User: The target is the putative catalytic core domain of a MazG NTP pyrophosphohydrolase from an Archaeoglobales archaeon: MKDILGKAVEEWGVNVNLWVFVEEVGELVKEIAKAVRYEPNYNKIIEEVADVEIALELLKIIFKLDQEHIERIKKDKIERLKERLEAVES

The starting design is a 74-residue minibinder: NIDEEAKVVEVFGDLLAKLAKIMRSNSPEKKEELIKEFEEILSNSNISEEDKDRILDTLKEIYEELEKILKKLQ

Folding the sequences together gives this model.
């Protein structure tokens, strides 16, 4: 997957692919708002979630983000969330 | 009420996606079609003029900040 996304950045450039990220965020926001207003369209929501996940990988390539650093931050945030949840249960 | 708030958010998401499509298009004809669609979404939305203005201001800010980022990456 990352090899293909790297090729997309090389082929179409940072500008196009950054706007692809913005587009997918907009689509997801729209679908979630529709789910509040109407019956949720779970297939469409799943599709947009997948699109945003792919777009996040594009973002990591564009900004040359360190995946190990991202994982450390995620782990720390999840651990703090666990502590907050345990405090609620006490 | 929650339906009115969700309607505004739906319009914002739709317009944000459309703006992004406009900005990444390399075809003048496609851009014109997308701009017309953007205007139709805004015109046909059933939201207040105040909310339309807030959406447009927010979209302008997003565009401007992304342009700054793109210049730094080049």
């Amino acid at each position: 997957m990352k090899d293909i996304l790297g090729k997309a950045v090389e082929e179409w450039g940072v500008n196009v692919n950054l706007w692809v990220f913005v587009e997918e965020v907009g689509e997801l926001v729209k679908e979630i708002a529709k789910a509040v207003r109407y019956e949720p369209n779970y297939n469409k929501i799943i599709e947009e979630v997948a699109d945003v996940e792919i777009a996040l990988e594009l973002l990591k390539i564009i900004f040359k983000l360190d995946q190990e650093h991202i994982e450390r931050i995620k782990k720390d945030k999840i651990e703090r969330l666990k502590e907050r949840l345990e405090a609620v249960e006490s | 009420n929650i339906d009115e708030e969700a309607k505004v958010v739906e319009v914002f998401g739709d317009l944000l996606a459309k703006l992004a499509k406009i900005m990444r298009s390399n075809s003048p004809e496609k851009k014109e079609e997308l701009i017309k669609e953007f205007e139709e979404i805004l015109s046909n939305s059933n939201i207040s003029e105040e909310d339309k203005d807030r959406i447009l201001d927010t979209l302008k800010e997003i565009y401007e900040e992304l342009e700054k980022i793109l210049k730094k990456l080049q």

Where do they meet?

Expert: Binder helix 1 runs along a helical stretch of the target, from a hydrophobic patch around W19 past E23, G26 and K30 to R37. Binder helix 3 meets the same patch and nearby F63. All structures and binding changes here are computed from modelled interfaces, and none is measured.

User: Call the best design so far the template, with each step making mutations in it. Does K7H+Y63M reduce the binder's affinity for the target?

Expert: No, predicted affinity increases. Binder K7 lies against target R37, putting two positive charges together. Histidine, mostly neutral, keeps the contact and plausibly relieves the repulsion. On helix 3, methionine takes over the tyrosine's contact with target W19. Either mutation could supply the gain, and both enter the template.

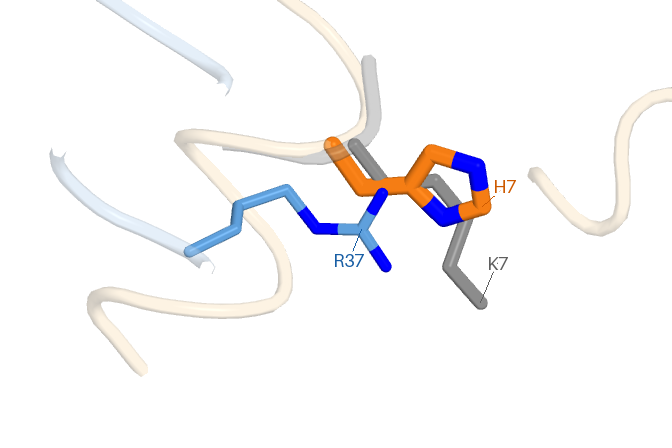
K7H beside target R37, with the old side chain in gray, the new one in orange and the target in blue. These views use one predicted model apiece and draw its polar contacts as dashes; the discussion ignores those that don't recur across predictions.

User: How is the thermodynamic favourability of binding affected by A6G+E10D+L66F?

Expert: It drops sharply in the prediction, and the binder has no reliable placement. In the template, A6 rests on target V36 and R37, E10 forms a salt bridge with R37, and L66 touches L18 and W19. Glycine may loosen the helix, aspartate may fall short of R37, and phenylalanine may crowd the patch. The template stays.

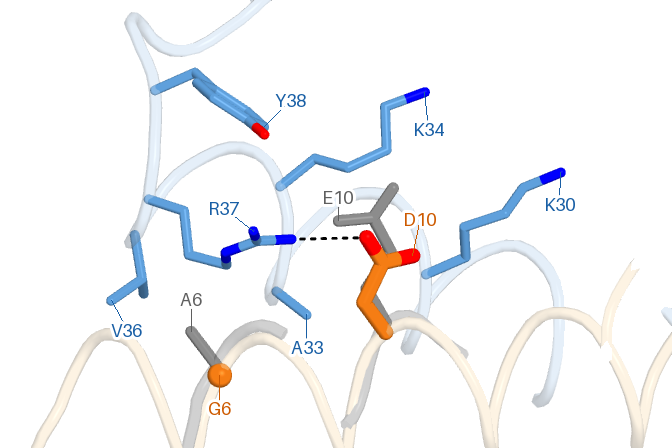
E10D and A6G near target K34, V36 and R37.

User: Tighter or looser binding after H7E+A17T?

Expert: Looser, the model says, so neither is kept. E7 adds a salt bridge to target R37, and binder E10 gains contact with A33. T17 hydrogen-bonds to the backbone of target E27 but lacks the alanine's contact with G26. Perhaps branched threonine fits poorly here, though the contacts don't settle it. Extra polar bonds need not improve a design.

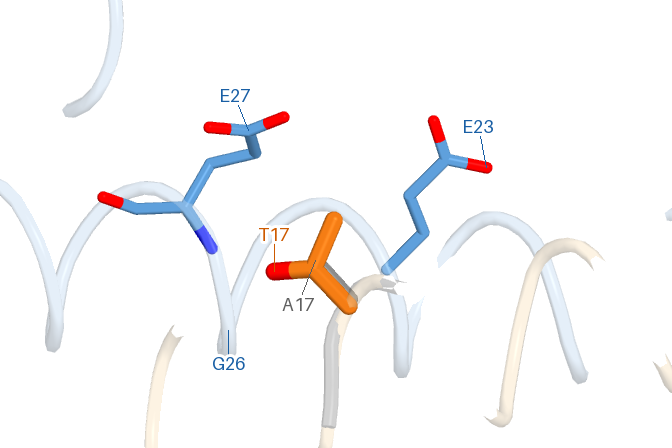
A17T beside target E23, G26 and E27.

User: True or false: relative to the template, E10L+G13R would favor binding.

Expert: False; it is predicted to disfavor binding strongly, leaving no dependable pose. Leucine cannot replace E10's salt bridge to target R37. Binder G13 only grazes target G26, E27, V29 and K30, but glycine may be what lets the helices lie so close. Arginine would add bulk there, and positive charge near K30.

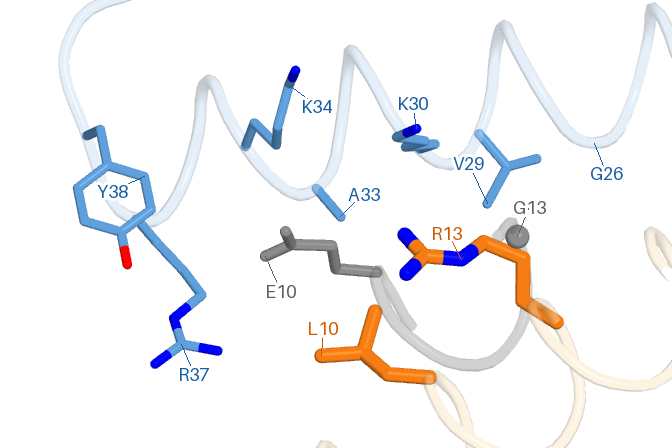
G13R and E10L facing target G26, K30, K34 and R37.

User: Would F12H+D14Q+A17N likely compromise the binder's hold?

Expert: Yes, severely, according to the model, which cannot place the binder with confidence. Glutamine gives up the charge that pairs D14 with target K30, and asparagine puts a larger polar group where A17 meets G26 and E27. Binder F12 only brushes target V29, so histidine there might matter more to the binder's own fold.

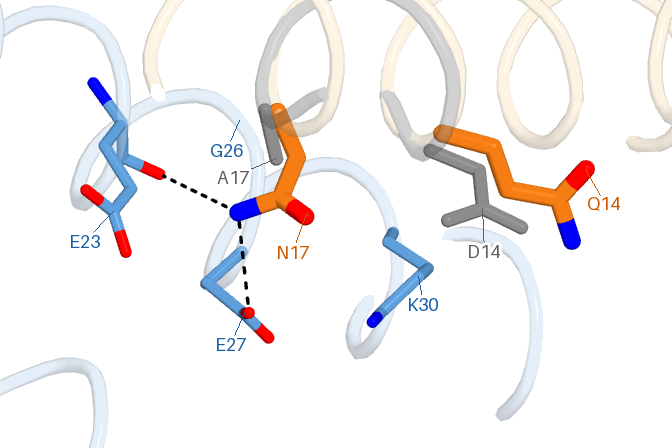
A17N and D14Q near target G26, E27 and K30.

User: Would E10R+R24V+I69V help or hurt the interaction?

Expert: Hurt, by a wide predicted margin, with no trustworthy pose. Two salt bridges lose their binder halves: E10 with target R37, and R24 with target E23. Arginine at 10 would also face positive K34 and R37, while valines offer less reach than R24 has toward target W19 or I69 toward F63.

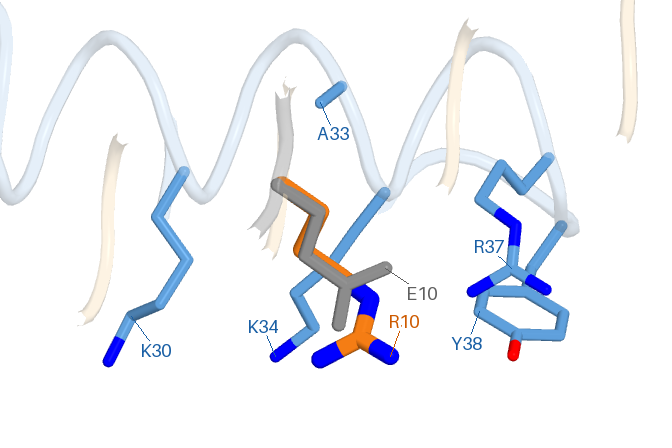
E10R near target K34 and R37, with the variant laid onto the template's pose.

User: Does D3E+F12Y+A17L reduce affinity?

Expert: Yes, predicted affinity falls steeply, and the pose becomes uncertain. D3E keeps the negative charge near target R37, and F12Y adds just a hydroxyl near V29. My main suspect is leucine, which may not fit where A17 lies against target G26 and E27, but this step doesn't isolate it.

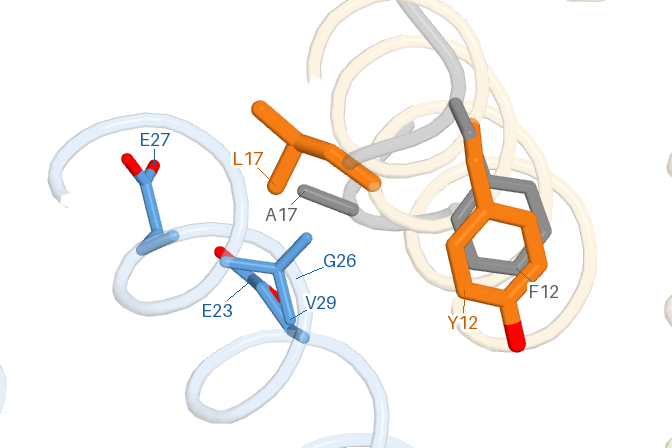
A17L and F12Y near target G26, E27 and V29.

User: What happens to the favourability of binding with L16F+A17L+A20P?

Expert: It goes far down in the model, with no credible placement. Binder L16 sits on target V22 and G26, A17 on G26 and E27, and A20 on W19, V22 and E23. Two larger side chains could push the helices apart, and proline would probably distort helix 1.

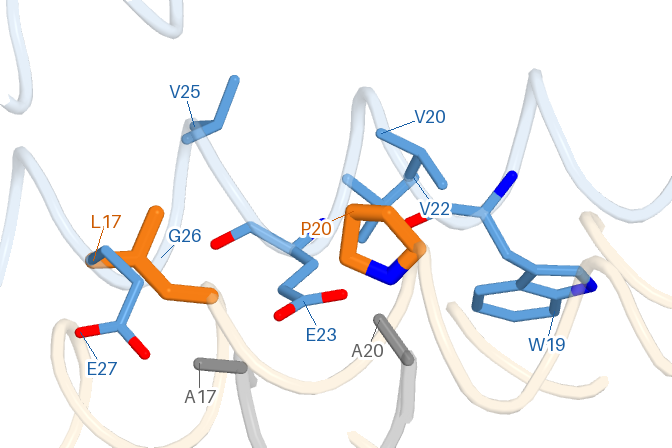
A17L and A20P near target W19, E23 and G26, with the variant laid onto the template's pose.

User: Tighter or looser after V9A+E67L+L70I?

Expert: Tighter, as predicted, and all three join the template. Binder L70 touches target V14, N15 and L18, whereas isoleucine touches N15 and W19, adding hydrophobic contact with the tryptophan. V9 rests on target A33, while alanine only skims V29 and A33, perhaps letting helix 1 settle. Position 67 has no lasting target contact with either residue. The credit can't be divided.

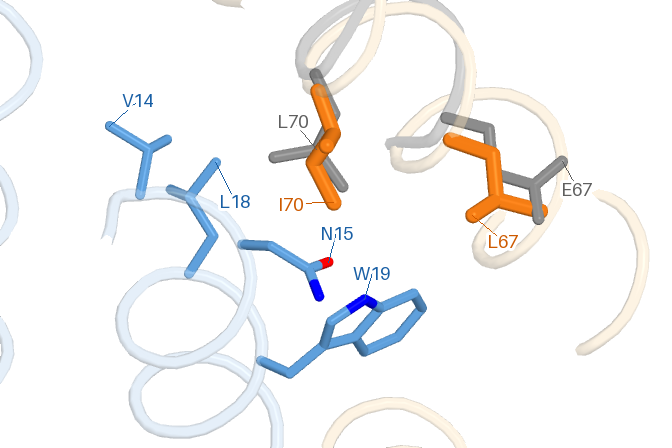
L70I and E67L, with target N15, L18 and W19.

User: True or false: E10K+M23Y+L66R would favor binding over this template.

Expert: False; modelled binding is much weaker, and the placement is unreliable. Lysine reverses the charge facing target K34 and R37. Tyrosine is bulkier than the M23 lying on target W19, and arginine brings charge to the hydrophobic spot where L66 now meets W19 and V22. Any of these could be costly.

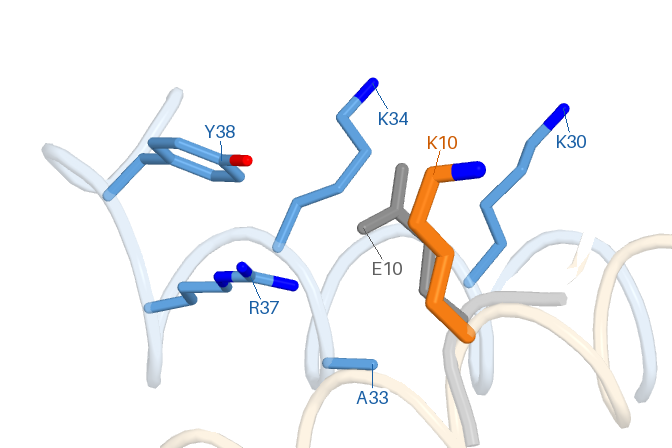
E10K facing target K34 and R37.

User: Would D3L+N26G+L66M compromise the hold?

Expert: Unlikely; the hold is predicted to tighten, making this the new template. M66 keeps the leucine's contacts with target W19 and V22 and also reaches L18, suggesting that a flexible hydrophobic chain suits this patch. D3 by now only grazes target R37, and leucine grazes V36 and R37. Loop position 26 makes no stable target contact before or after. Methionine offers the clearest explanation, though it isn't tested alone.

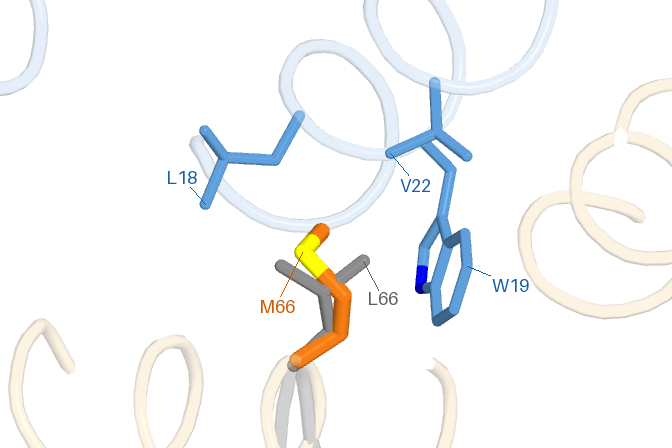
L66M against target L18, W19 and V22.

User: Would K36R+K60L+L67M help or hurt?

Expert: Neither, really: predicted binding hardly moves. These positions on binder helices 2 and 3 have no sustained contact with the target, with old or new side chains. The template is unchanged.

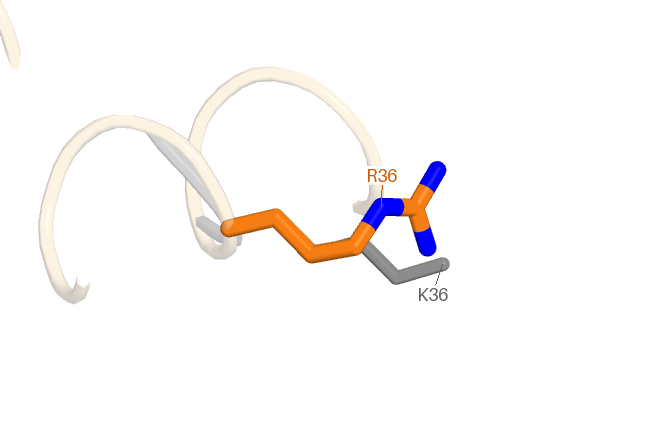
K36R, with no target residue close enough to draw.

User: Does A9F+L16F+K21H reduce affinity?

Expert: Yes, computed affinity drops greatly, and no pose is convincing. Rings replace binder A9, close to target V29 and A33, and L16, on V22 and G26, where there may be little room. Histidine also removes most of the positive charge K21 holds beside target E23.

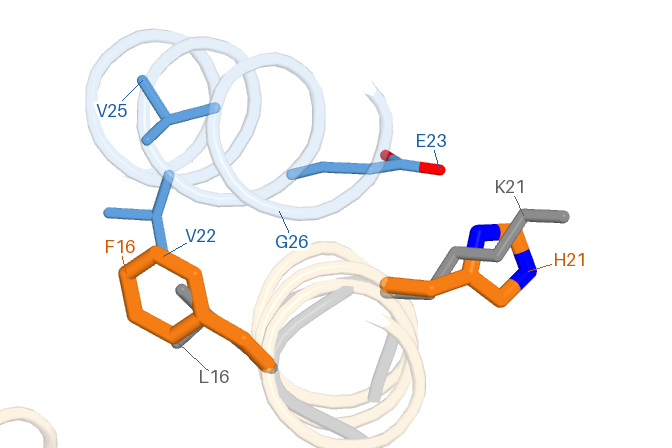
L16F and K21H near target V22, E23 and G26.

User: How does K18Q+K31P+K68G affect the favourability of binding?

Expert: It goes down in the prediction, so the template stays. None of these binder positions holds a steady target contact, so contacts don't explain the loss. Proline in helix 2 or glycine in helix 3 might destabilize the fold.

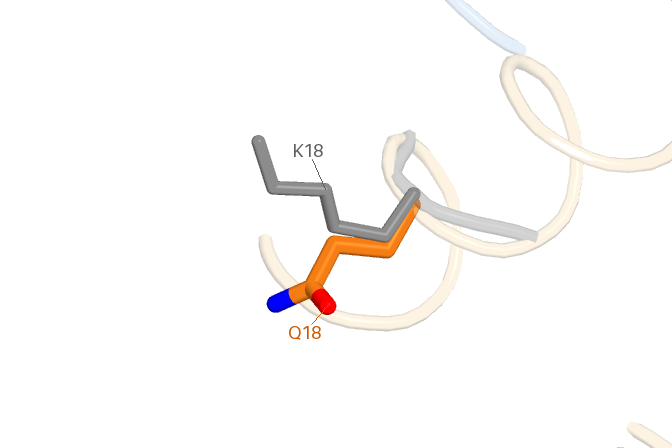
K18Q, with no target residue in drawing range.

User: Tighter or looser after D14E+E29S+N46G?

Expert: Neither, really, in the model, and nothing is carried forward. E14 still lies against target K30 but loses the aspartate's salt bridge. Positions 29 and 46 have no regular target contact. Binder A17 gains contact with target E23, while K21 loses E23 and I69 loses F63.

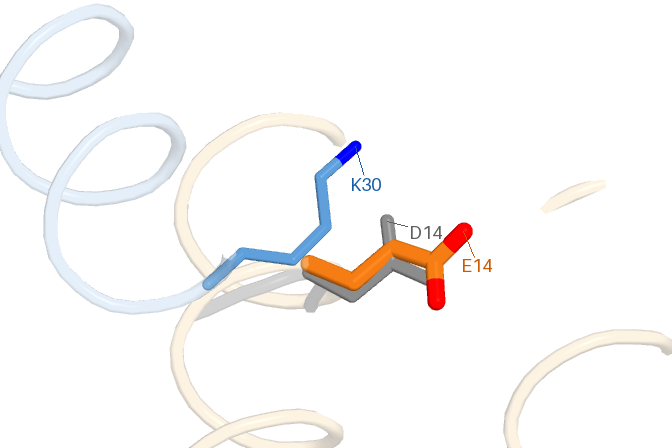
D14E beside target K30.

User: True or false: D14E+I55V would favor binding.

Expert: False; predicted binding is about the same, so the template stands. Again E14 touches target K30 without the salt bridge, and A17 picks up E23. Binder position 55 makes no steady target contact. Together, these two steps suggest this particular bridge is dispensable, at least with glutamate at 14.

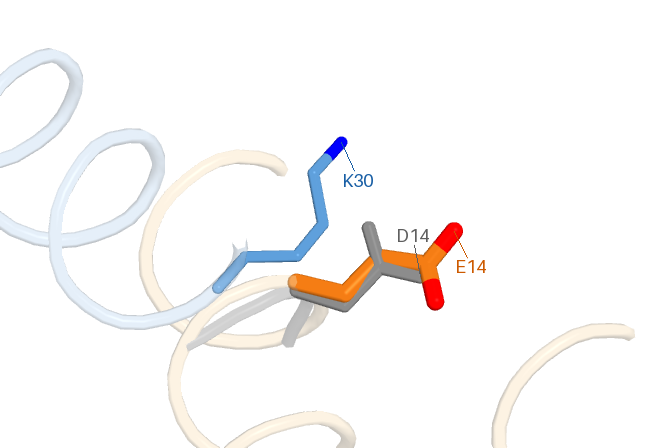
D14E next to target K30.

User: Would L34A+K68G compromise the hold?

Expert: Unlikely; the modelled hold stays about level, and the template is retained. Neither position engages the target steadily. Binder A17 gains target E23, while K21 loses it and R24 loses W19. Since K68G is tolerated here, K18Q or K31P looks the likelier cause of the earlier loss.

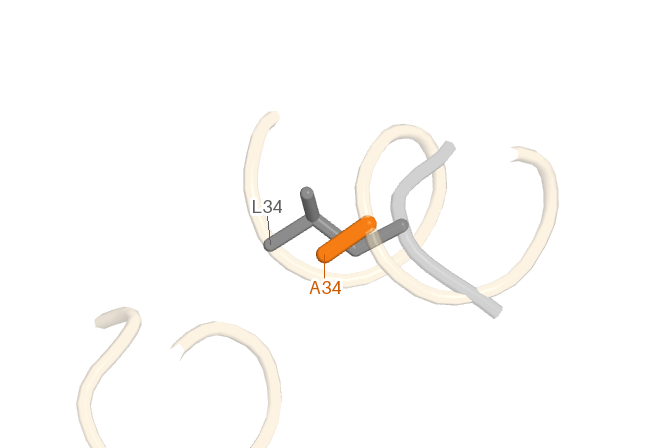
L34A, with no target residue near enough to show.

User: Would A6M+E10D+I69M help or hurt?

Expert: Hurt, heavily, the model predicts, and the pose is left in doubt. Methionine may overfill the place where A6 meets target V36 and R37, aspartate shortens E10's reach toward R37, and M69 reshapes the side chain that meets F63. E10D features in two large losses, though never alone.

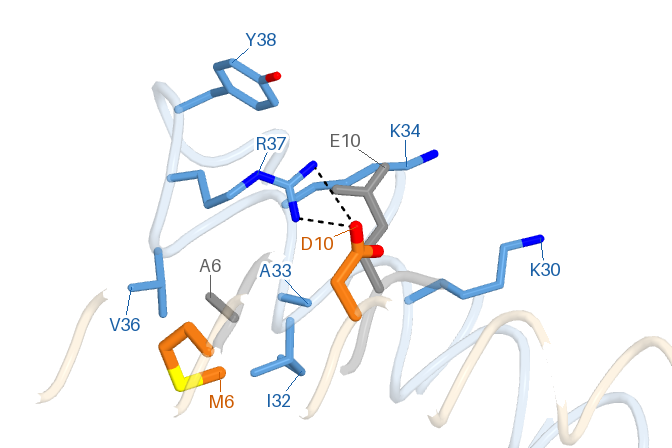
E10D and A6M near target K34, V36 and R37.

User: Does H7L+G13V+A20M reduce affinity?

Expert: Yes, predicted affinity falls a long way, with no reliable placement. Leucine replaces the histidine on target R37. Valine adds bulk where G13 approaches target G26 and K30, as does methionine where A20 meets W19, V22 and E23. Crowding is a plausible cause.

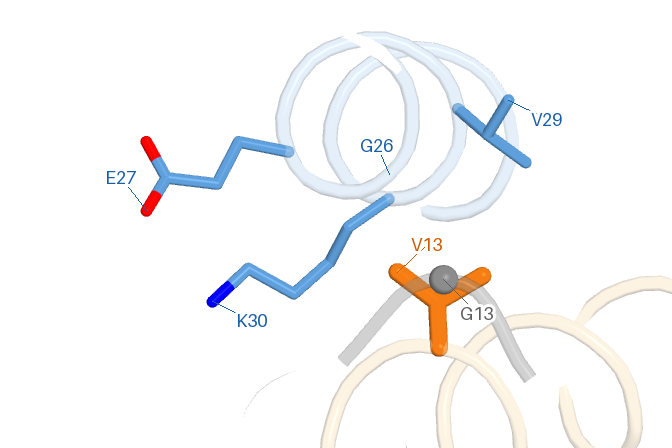
G13V facing target G26, E27, V29 and K30.

User: Which design comes out best overall?

Expert: The template carrying D3L+K7H+V9A+N26G+Y63M+L66M+E67L+L70I: NILEEAHVAEVFGDLLAKLAKIMRSGSPEKKEELIKEFEEILSNSNISEEDKDRILDTLKEIMEEMLKIIKKLQ

It is predicted to bind far better than the starting design, and its modelled interface is confident.

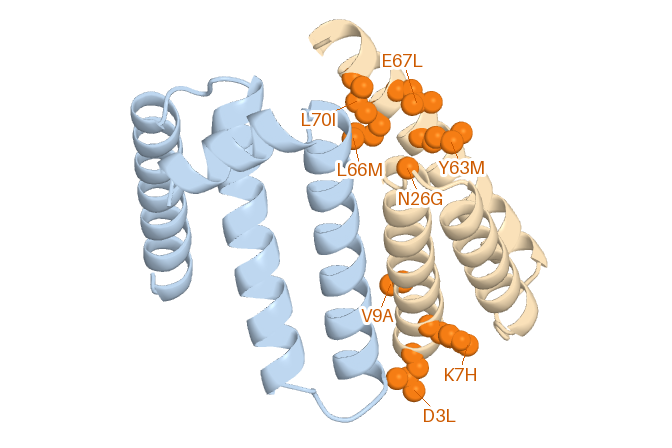
The final complex, with the target in pale blue, the binder in pale orange and side chains that differ from the start as orange spheres.

User: What does this target want from a binder?

Expert: The predictions favor hydrophobic cover for target W19 and its neighbors, supplied by binder M23, M63, M66 and I70, with I69 and L73 on target F63. Along helix 1, they favor small residues at 6, 9, 13, 17 and 20, and leucine at 16.

For charge, they favor binder E10 against target K34 and R37, R24 against E23, and an acidic residue of either length at 14 near K30. Histidine at 7 appears in better designs than lysine or glutamate does. Every variant that replaces E10 is predicted to bind far worse.

They argue against bulk on the close-fitting face of helix 1, positive charge facing target R37, charge in the W19 patch, and proline within helices. Because every step combines mutations, these preferences for individual positions remain inferences.